A helical minibinder against a bacterial cytidylyltransferase

The starting design is a 71-residue minibinder that lays two helices against a putative bacterial 3-deoxy-manno-octulosonate cytidylyltransferase. Structures and outcomes alike are computed, so a prediction, not an experiment, judges each variant.

Target: MDKPRIVAISQARMTSTRLPGKVLMPAAGRPLLAHHLDRLSRTPGLDAVVLATTVNATDDPVAACAESLGIPVFRGDEQDVLGRFAGAAALARADLVVRVTADCPLIDPVLVGRLIADFRDDPSLDYLSIDSTRFPRGLDAEIFPRRLLDEAAANAVDPAEREHVTPYIYRRPERFRLGTALVPLEPVEPPDQRWCVDEPADYELVHRLIEALLTSNPAFGWQDCCKLLRDHPDWMDINRSVRQKTLH

Starting design: RSRRERREEIREAPEEFLAELGELFAEFDREFSKSGPDMSEDEKKELFDEVEQELQEIIDEFQEALEEIRQ

Backbone model:
């Protein structure tokens, strides 16, 4: 048998510094979180999806959104992101964890499927990621064994590792075999695209992409978004001034 | 307050919170979908500021309701 159980875990919270409630803001009549989870759920090679959120009562709507889609929810301590991921992975009985975050409503199931396939093709790997500097921003995903997540949760003392999870693994290349991050086969056109949602301008762009594509192409992928943006170069200006978050 | 009444309020407060939140975002979506491409930057900022304020009021009201139940 020995087929690993592969589980995607997405973290989401109601609170956000720059756009409160952003994961529940609507596009095409549904929360961004619902789009994110539906897309993630279509990933080839994935056995399950789990949402990780906090025990805070204000995150009840986040849990309810996932539950309405039949997605199990793990709720853990507000301050310990790494602990929440480890708890979610244990709940799901994961052998391999795909880590994503809910600020990526346009997560791409075909691309995540490639990540899973490439990781499985090289059993020596401990970590593989999608290169978010080479794809449009907002397609981030990472895959690694649950045993390493459990090790990190038990042993990490660095606040950055507790907050961001995977630095425990990728900052220790002497211990862990890191795969070469996945890059696109062709240069991305237009360049410098940003589809993660942190600010109102980001939401405006993503809202337009979903509204324009979903009805005519319910299975739209990241390349369809790129084509739409080539046809609408003025839309590239919508969030051009947004800087990738540096914690302020 | 009876145990039954407390249990009903505990169940009802989260349902009310979800309903109010749903109504807020449905109203925002109607406005933003209808007018968003034509809104000035100031109009967009005002709309997002209003949504943020209303969201905070809904959150505060929910937290107050939970606090009253626990007393």
């Amino acid at each position: 048998m020995d087929k690993p159980r592969i589980v995607a875990i997405s973290q989401a919270r109601m609170t956000s510094t720059r756009l409160p409630g952003k994961v529940l803001m609507p596009a095409a009549g549904r929360p961004l979180l619902a789009h994110h989870l539906d897309r993630l759920s279509r990933t080839p090679g994935l056995d399950a999806v789990v949402l990780a959120t906090t025990v805070n009562a204000t995150d009840d709507p986040v849990a309810a959104c996932a539950e309405s889609l039949g997605i199990p929810v793990f709720r853990g301590d507000e301050q310990d992101v790494l602990g929440r991921f480890a708890g979610a992975a244990a709940l799901a009985r994961a052998d391999l964890v795909v880590r994503v975050t809910a600020d990526c409503p346009l997560i791409d199931p075909v691309l995540v499927g490639r990540l899973i396939a490439d990781f499985r093709d090289d059993p020596s790997l401990d970590y593989l990621s999608i290169d978010s500097t080479r794809f449009p921003r907002g397609l981030d995903a990472e895959i690694f064994p649950r045993r390493l997540l459990d090790e990190a949760a038990a042993n990490a003392v660095d606040p950055a590792e507790r907050e961001h999870v995977t630095p425990y693994i990728y900052r220790r290349p002497e211990r862990f075999r890191l795969g070469t991050a996945l890059v696109p086969l062709e240069p991305v056109e237009p360049p410098d695209q940003r589809w993660c949602v942190d600010e109102p301008a980001d939401y405006e762009l993503v809202h337009r992409l979903i509204e324009a594509l979903l009805t005519s192409n319910p299975a739209f992928g990241w390349q369809d978004c790129c084509k739409l943006l080539r046809d609408h170069p003025d839309w590239m200006d919508i969030n051009r001034s947004v800087r990738q978050k540096t914690l302020h | 307050r009876s145990r039954r009444e407390r249990r009903e309020e505990i169940r009802e407060a989260p349902e009310e919170f979800l309903a109010e939140l749903g109504e807020l975002f449905a109203e925002f979506d109607r406005e933003f979908s209808k007018s968003g491409p034509d809104m000035s930057e100031d109009e967009k900022k005002e709309l997002f500021d209003e949504v943020e304020q209303e969201l905070q009021e809904i959150i505060d009201e929910f937290q107050e309701a939970l606090e009253e139940i626990r007393q």

On the binder's first helix, F17, L18 and L21 gather around target P61, F25 and F28 cover target M25 and P26, and F32 rests on the target helix bearing Y203, E204 and H207. From the binder's second helix, K44 forms a salt bridge with target E204, F48, E52 and L55 lie along target L19 and P20, and F62 and Q63 reach target A57 and T58. Mutations are always in the binder, and each variant is compared with the working design, the best so far.

The first variant combines L21Y and S33T. L21 sits against target M14 and P61, while S33 only grazes target H207 and E211. The pair scores far below the working design, and no reliable binding pose emerges. Tyrosine may be too bulky for the leucine's place, though the threonine could also be responsible.

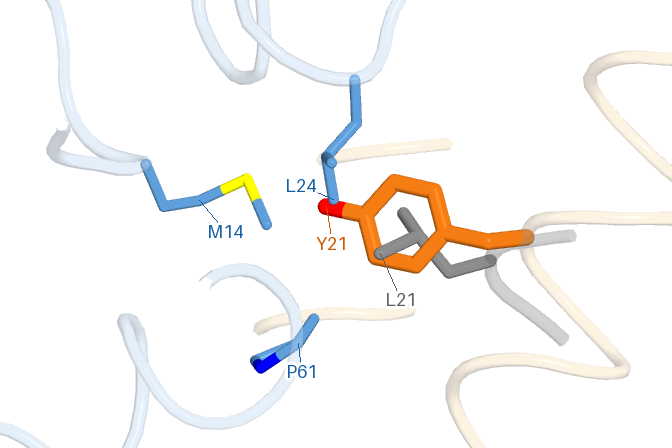
L21Y near target M14, L24 and P61, with the old side chain gray, the new one orange and target residues blue. Only one of the repeated predictions is pictured each time, with dashes for its possible hydrogen bonds; some don't hold up in repeat predictions, and the text doesn't count them.

F32Y adds a hydroxyl to the ring that lies on target Y203, E204 and H207. The predicted effect is strongly negative, and the binder cannot be placed with confidence. Perhaps the ring fits too snugly to accept an extra polar group.

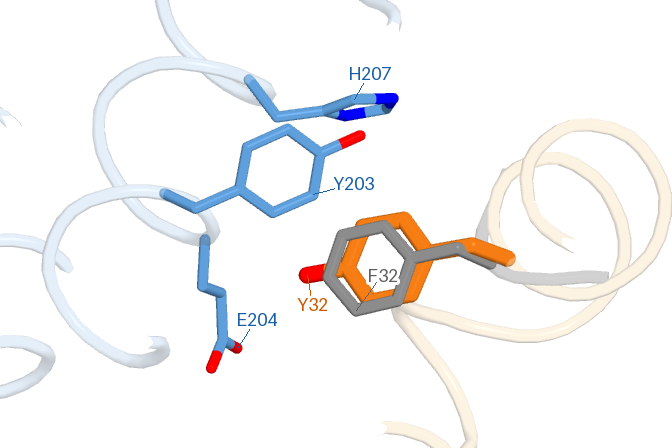
F32Y with target Y203, E204 and H207.

F25N puts a small amide where a ring covers target L24, M25 and P26. The score is essentially unchanged. The asparagine keeps P26 and turns toward target G29 and R30, while binder D29, F32 and E52 pick up target G29, E211 and L19, respectively. These contacts may offset the lost hydrophobic surface. The mutation is not kept.

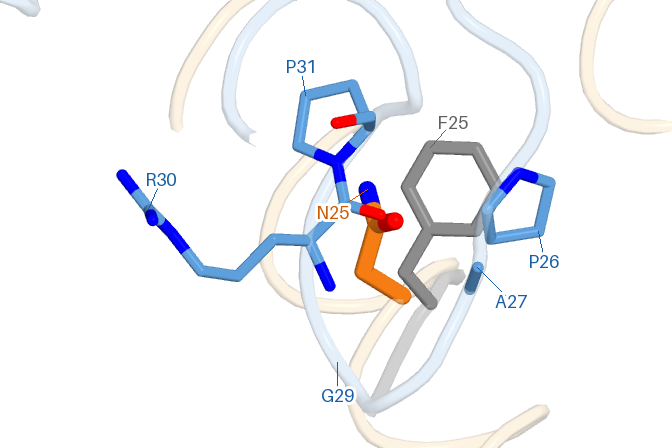
F25N with target P26, A27, G29, R30 and P31, the old binder laid onto the new pose.

L66V shortens a second-helix residue that just brushes target A57. It scores about level with the working design and is set aside. Valine is equally peripheral, which probably explains the indifference, although binder F62 adds a contact with target T58.

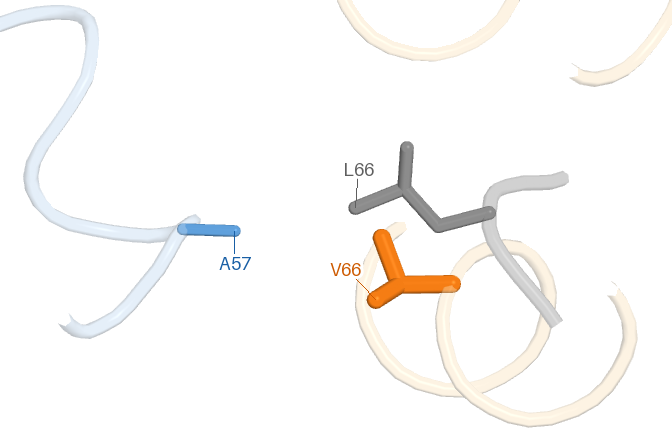
L66V beside target A57.

Next, L18R replaces a leucine on target P61, and F28Y alters the ring against target M25, P26 and Y203. Together they score far lower, with no dependable pose. Both bring polar groups onto largely hydrophobic surfaces, so either could be the cause.

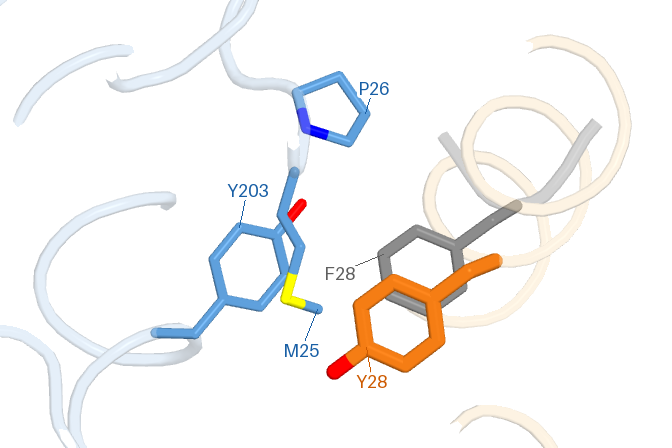
F28Y with target M25, P26 and Y203.

F32V puts a short, branched side chain in place of the ring on target Y203, E204 and H207. The predicted effect is large and negative, and the model finds no convincing placement. Valine probably cannot span these residues. Taken with the tyrosine result, this suggests a need for phenylalanine's particular size and nonpolar character.

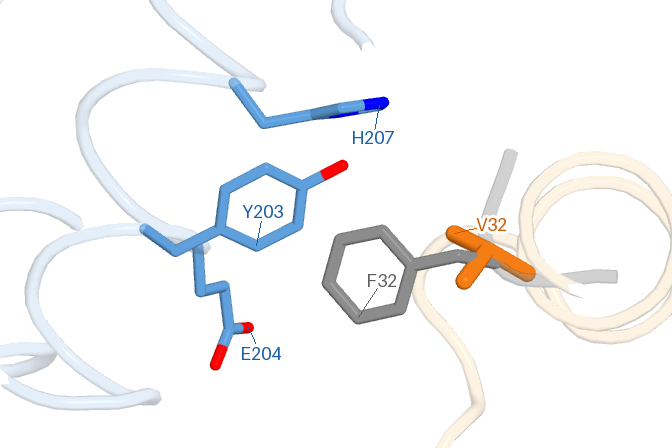
F32V with target Y203, E204 and H207, the variant laid onto the earlier design's pose.

F28L comes paired with V51Y. F28 contacts target M25, P26 and Y203, whereas V51, on the second helix, has no consistent partner on the target. This variant scores far above the working design and replaces it. L28 keeps M25 and Y203 but gives up P26, and Y51 reaches M25 and hydrogen-bonds to the backbone of target P20. Binder D29 also gains a hydrogen bond to the target G29 backbone, and F62 meets target T58. The smaller leucine may make room for the tyrosine, whose ring and hydroxyl suit a loop offering both a methionine and backbone oxygen. Neither mutation is tested alone, so the credit belongs to the pair.

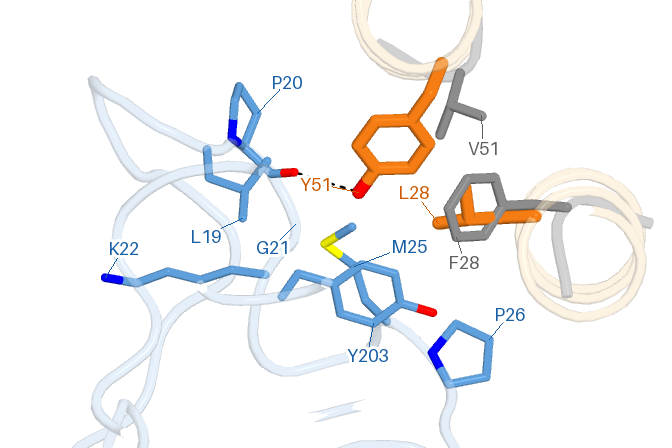
F28L and V51Y with target L19, P20, G21, K22, M25, P26 and Y203.

G36V adds a side chain at the end of the first helix, where glycine hardly reaches target E204 and R208. The predicted effect is positive, and V36 joins L28 and Y51 in the working design. The valine leans on E204, presumably against the glutamate's aliphatic portion. Binder S33 now hydrogen-bonds to target E211, and F48 rests on target L19, so filling this gap may help seat the surrounding interface.

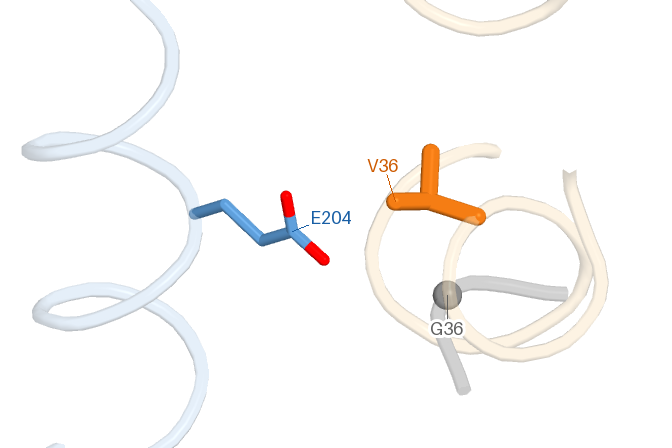
G36V beside target E204.

S33N changes the serine bonded to target E211, and L66K puts a charge on the fringe near target A57. The combination scores far below the working design. N33 loses the hydrogen bond and only skims H207 and E211, while K66 settles against A57. The lost bond is a plausible cause, but lysine's share is unknown, since tolerating valine there says little about a charge.

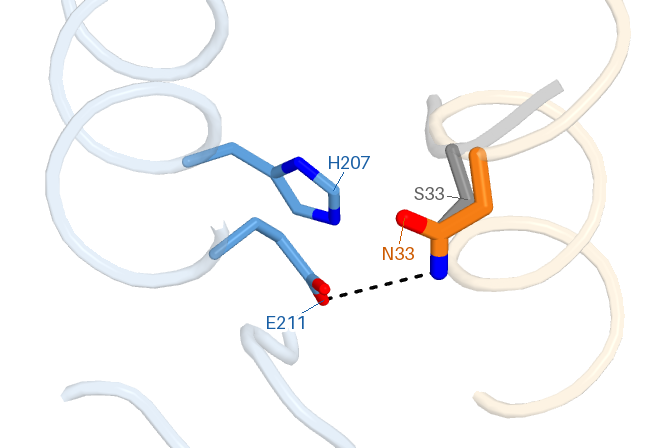
S33N with target H207 and E211.

Y51I replaces the tyrosine engaging target P20 and M25, and I59Y enlarges a residue that is only just in reach of target T58. The score falls sharply, and the pose becomes uncertain. Isoleucine cannot make the tyrosine's hydrogen bond, and the new ring at 59 might also crowd the interface.

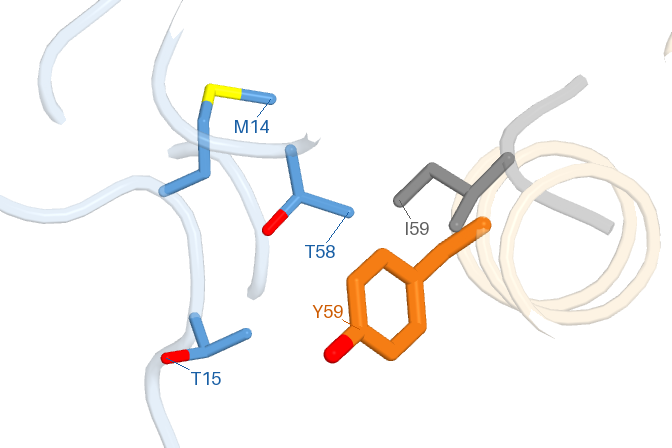
I59Y with target M14, T15 and T58.

Another variant joins S33N to Y51V, changing the hydrogen-bond partners of target E211 and the P20 backbone. The predicted effect is strongly negative, with no trustworthy pose. Valine has neither tyrosine's reach nor its hydroxyl, but S33N has already appeared in a low-scoring pair, so the loss cannot be pinned on position 51.

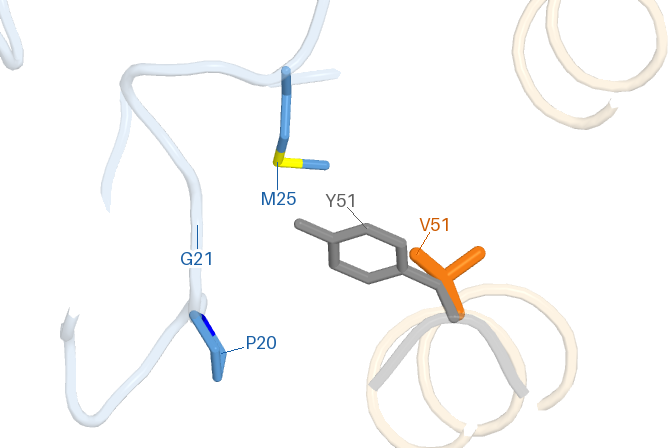
Y51V with target P20, G21 and M25, the variant laid onto the earlier design's pose.

F32K and K44M act on the same target helix, where F32 covers Y203, E204 and H207, and K44 pairs with E204. This variant scores far lower and has no well-defined placement. Lysine might seem a match for the nearby glutamate, but it lacks the flat nonpolar face that position 32 appears to need. Methionine also forfeits the salt bridge, at a cost that cannot be separated out.

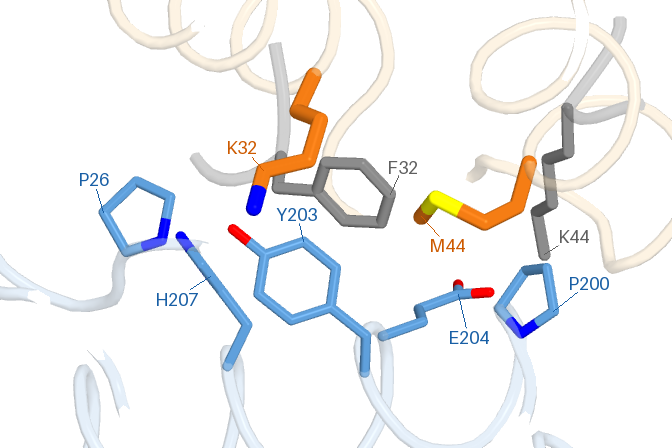
F32K and K44M with target P26, P200, Y203, E204 and H207, the variant laid onto the earlier design's pose.

L28I reshapes the residue on target M25 and Y203, while F48V shrinks the one on target L19, P200 and Y203. They land far below the working design, again without a reliable pose. Losing the ring could leave a cavity, and both replacements branch close to the backbone, which helices accommodate less readily.

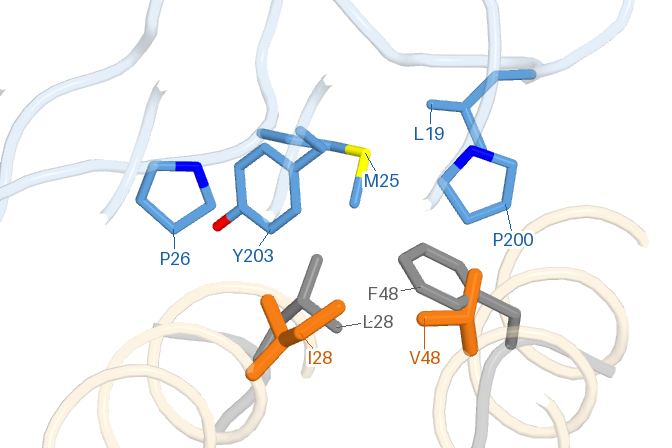
F48V and L28I with target L19, M25, P26, P200 and Y203.

P37E swaps a proline that lightly touches target R208 for an acid. The predicted effect is negative. E37 lies against R208 without a salt bridge, binder K44 now sits near that same positive charge, and F48 loses target L19. Repulsion and looser packing may outweigh the added contact, and proline's rigidity may help shape the turn between the helices.

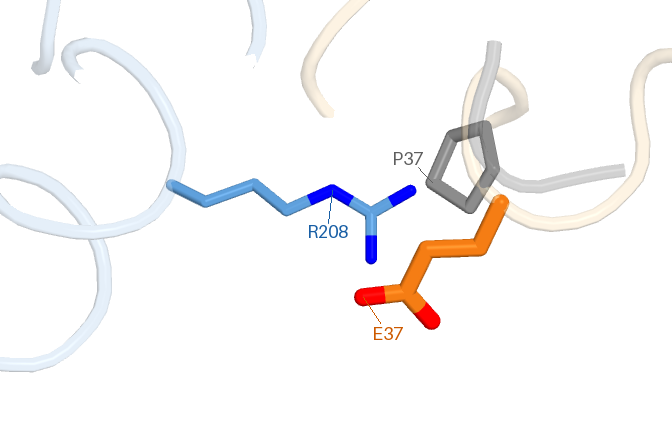
P37E beside target R208.

L18Y enlarges the leucine on target P61, and S33I removes the hydroxyl bonded to target E211. The variant scores far below the working design, and the prediction settles on no clear pose. Crowding at P61 or a nonpolar group facing the glutamate could each account for it.

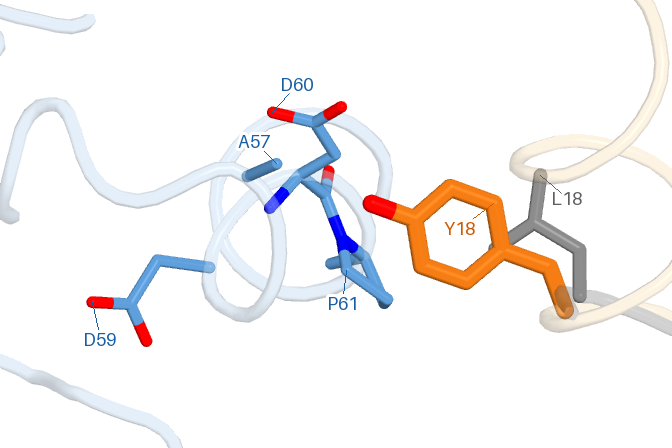
L18Y with target A57, D59, D60 and P61, the variant laid onto the earlier design's pose.

F25N returns, now alongside L28, V36 and Y51, with the original ring still on target L24, M25 and P26. This time it scores below the working design. N25 keeps P26 and hydrogen-bonds to the L24 backbone, but the binder shifts. Its L18 and L21 leave target P61 for C65 and L24, respectively, while F17 loses target T58 and L28 gains target P26. The ring may matter more once neighboring F28 has become leucine, which would explain why the same mutation was neutral earlier.

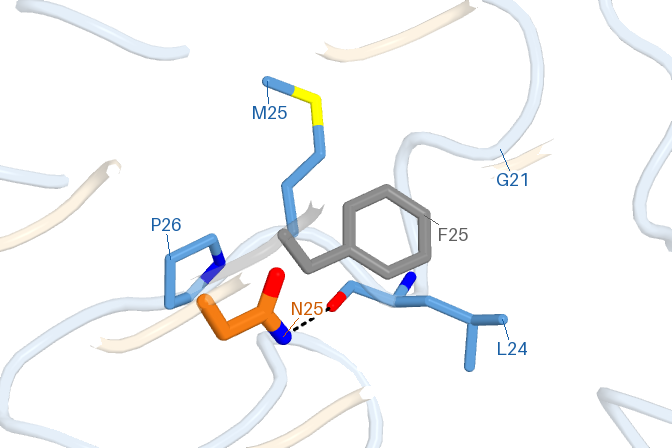
F25N with target G21, L24, M25 and P26.

The best design overall carries F28L, G36V and V51Y. It scores far above the start, and its interface is predicted with confidence.

Final design: RSRRERREEIREAPEEFLAELGELFAELDREFSKSVPDMSEDEKKELFDEYEQELQEIIDEFQEALEEIRQ

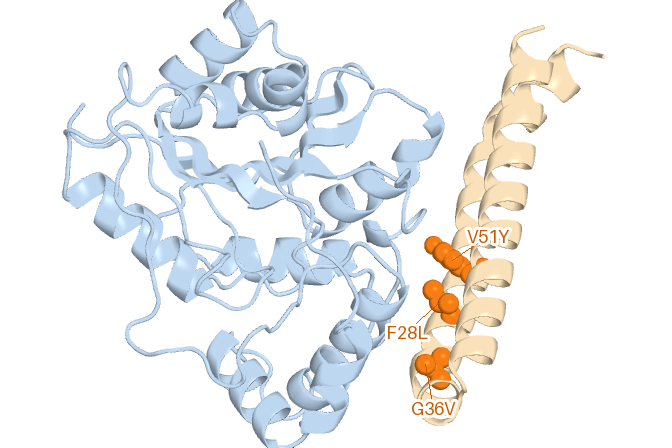
The final complex, with the target pale blue, the binder pale orange and side chains that differ from the start as orange spheres.

For this target, the predictions favor a hydrophobic face with well-placed polar anchors. The clearest preference is phenylalanine at binder position 32, against target Y203, E204 and H207. Over the target loop from L19 to P26, they favor L28 together with Y51, whose hydroxyl reaches the backbone, with F25 retained alongside. Valine at 36 suits the gap by target E204, and proline is preferred to glutamate at 37.

With less certainty, because the evidence comes from paired mutations, they favor keeping leucines at 18 and 21 on target P61, a large ring at 48, serine at 33 for target E211 and lysine at 44 for target E204. Peripheral position 66 accepts leucine or valine. The changes to avoid are a smaller or more polar residue at 32, bulk or charge around target P61, and loss of the polar anchors. A substitution that is tolerated in one design needs checking again once its neighbors change.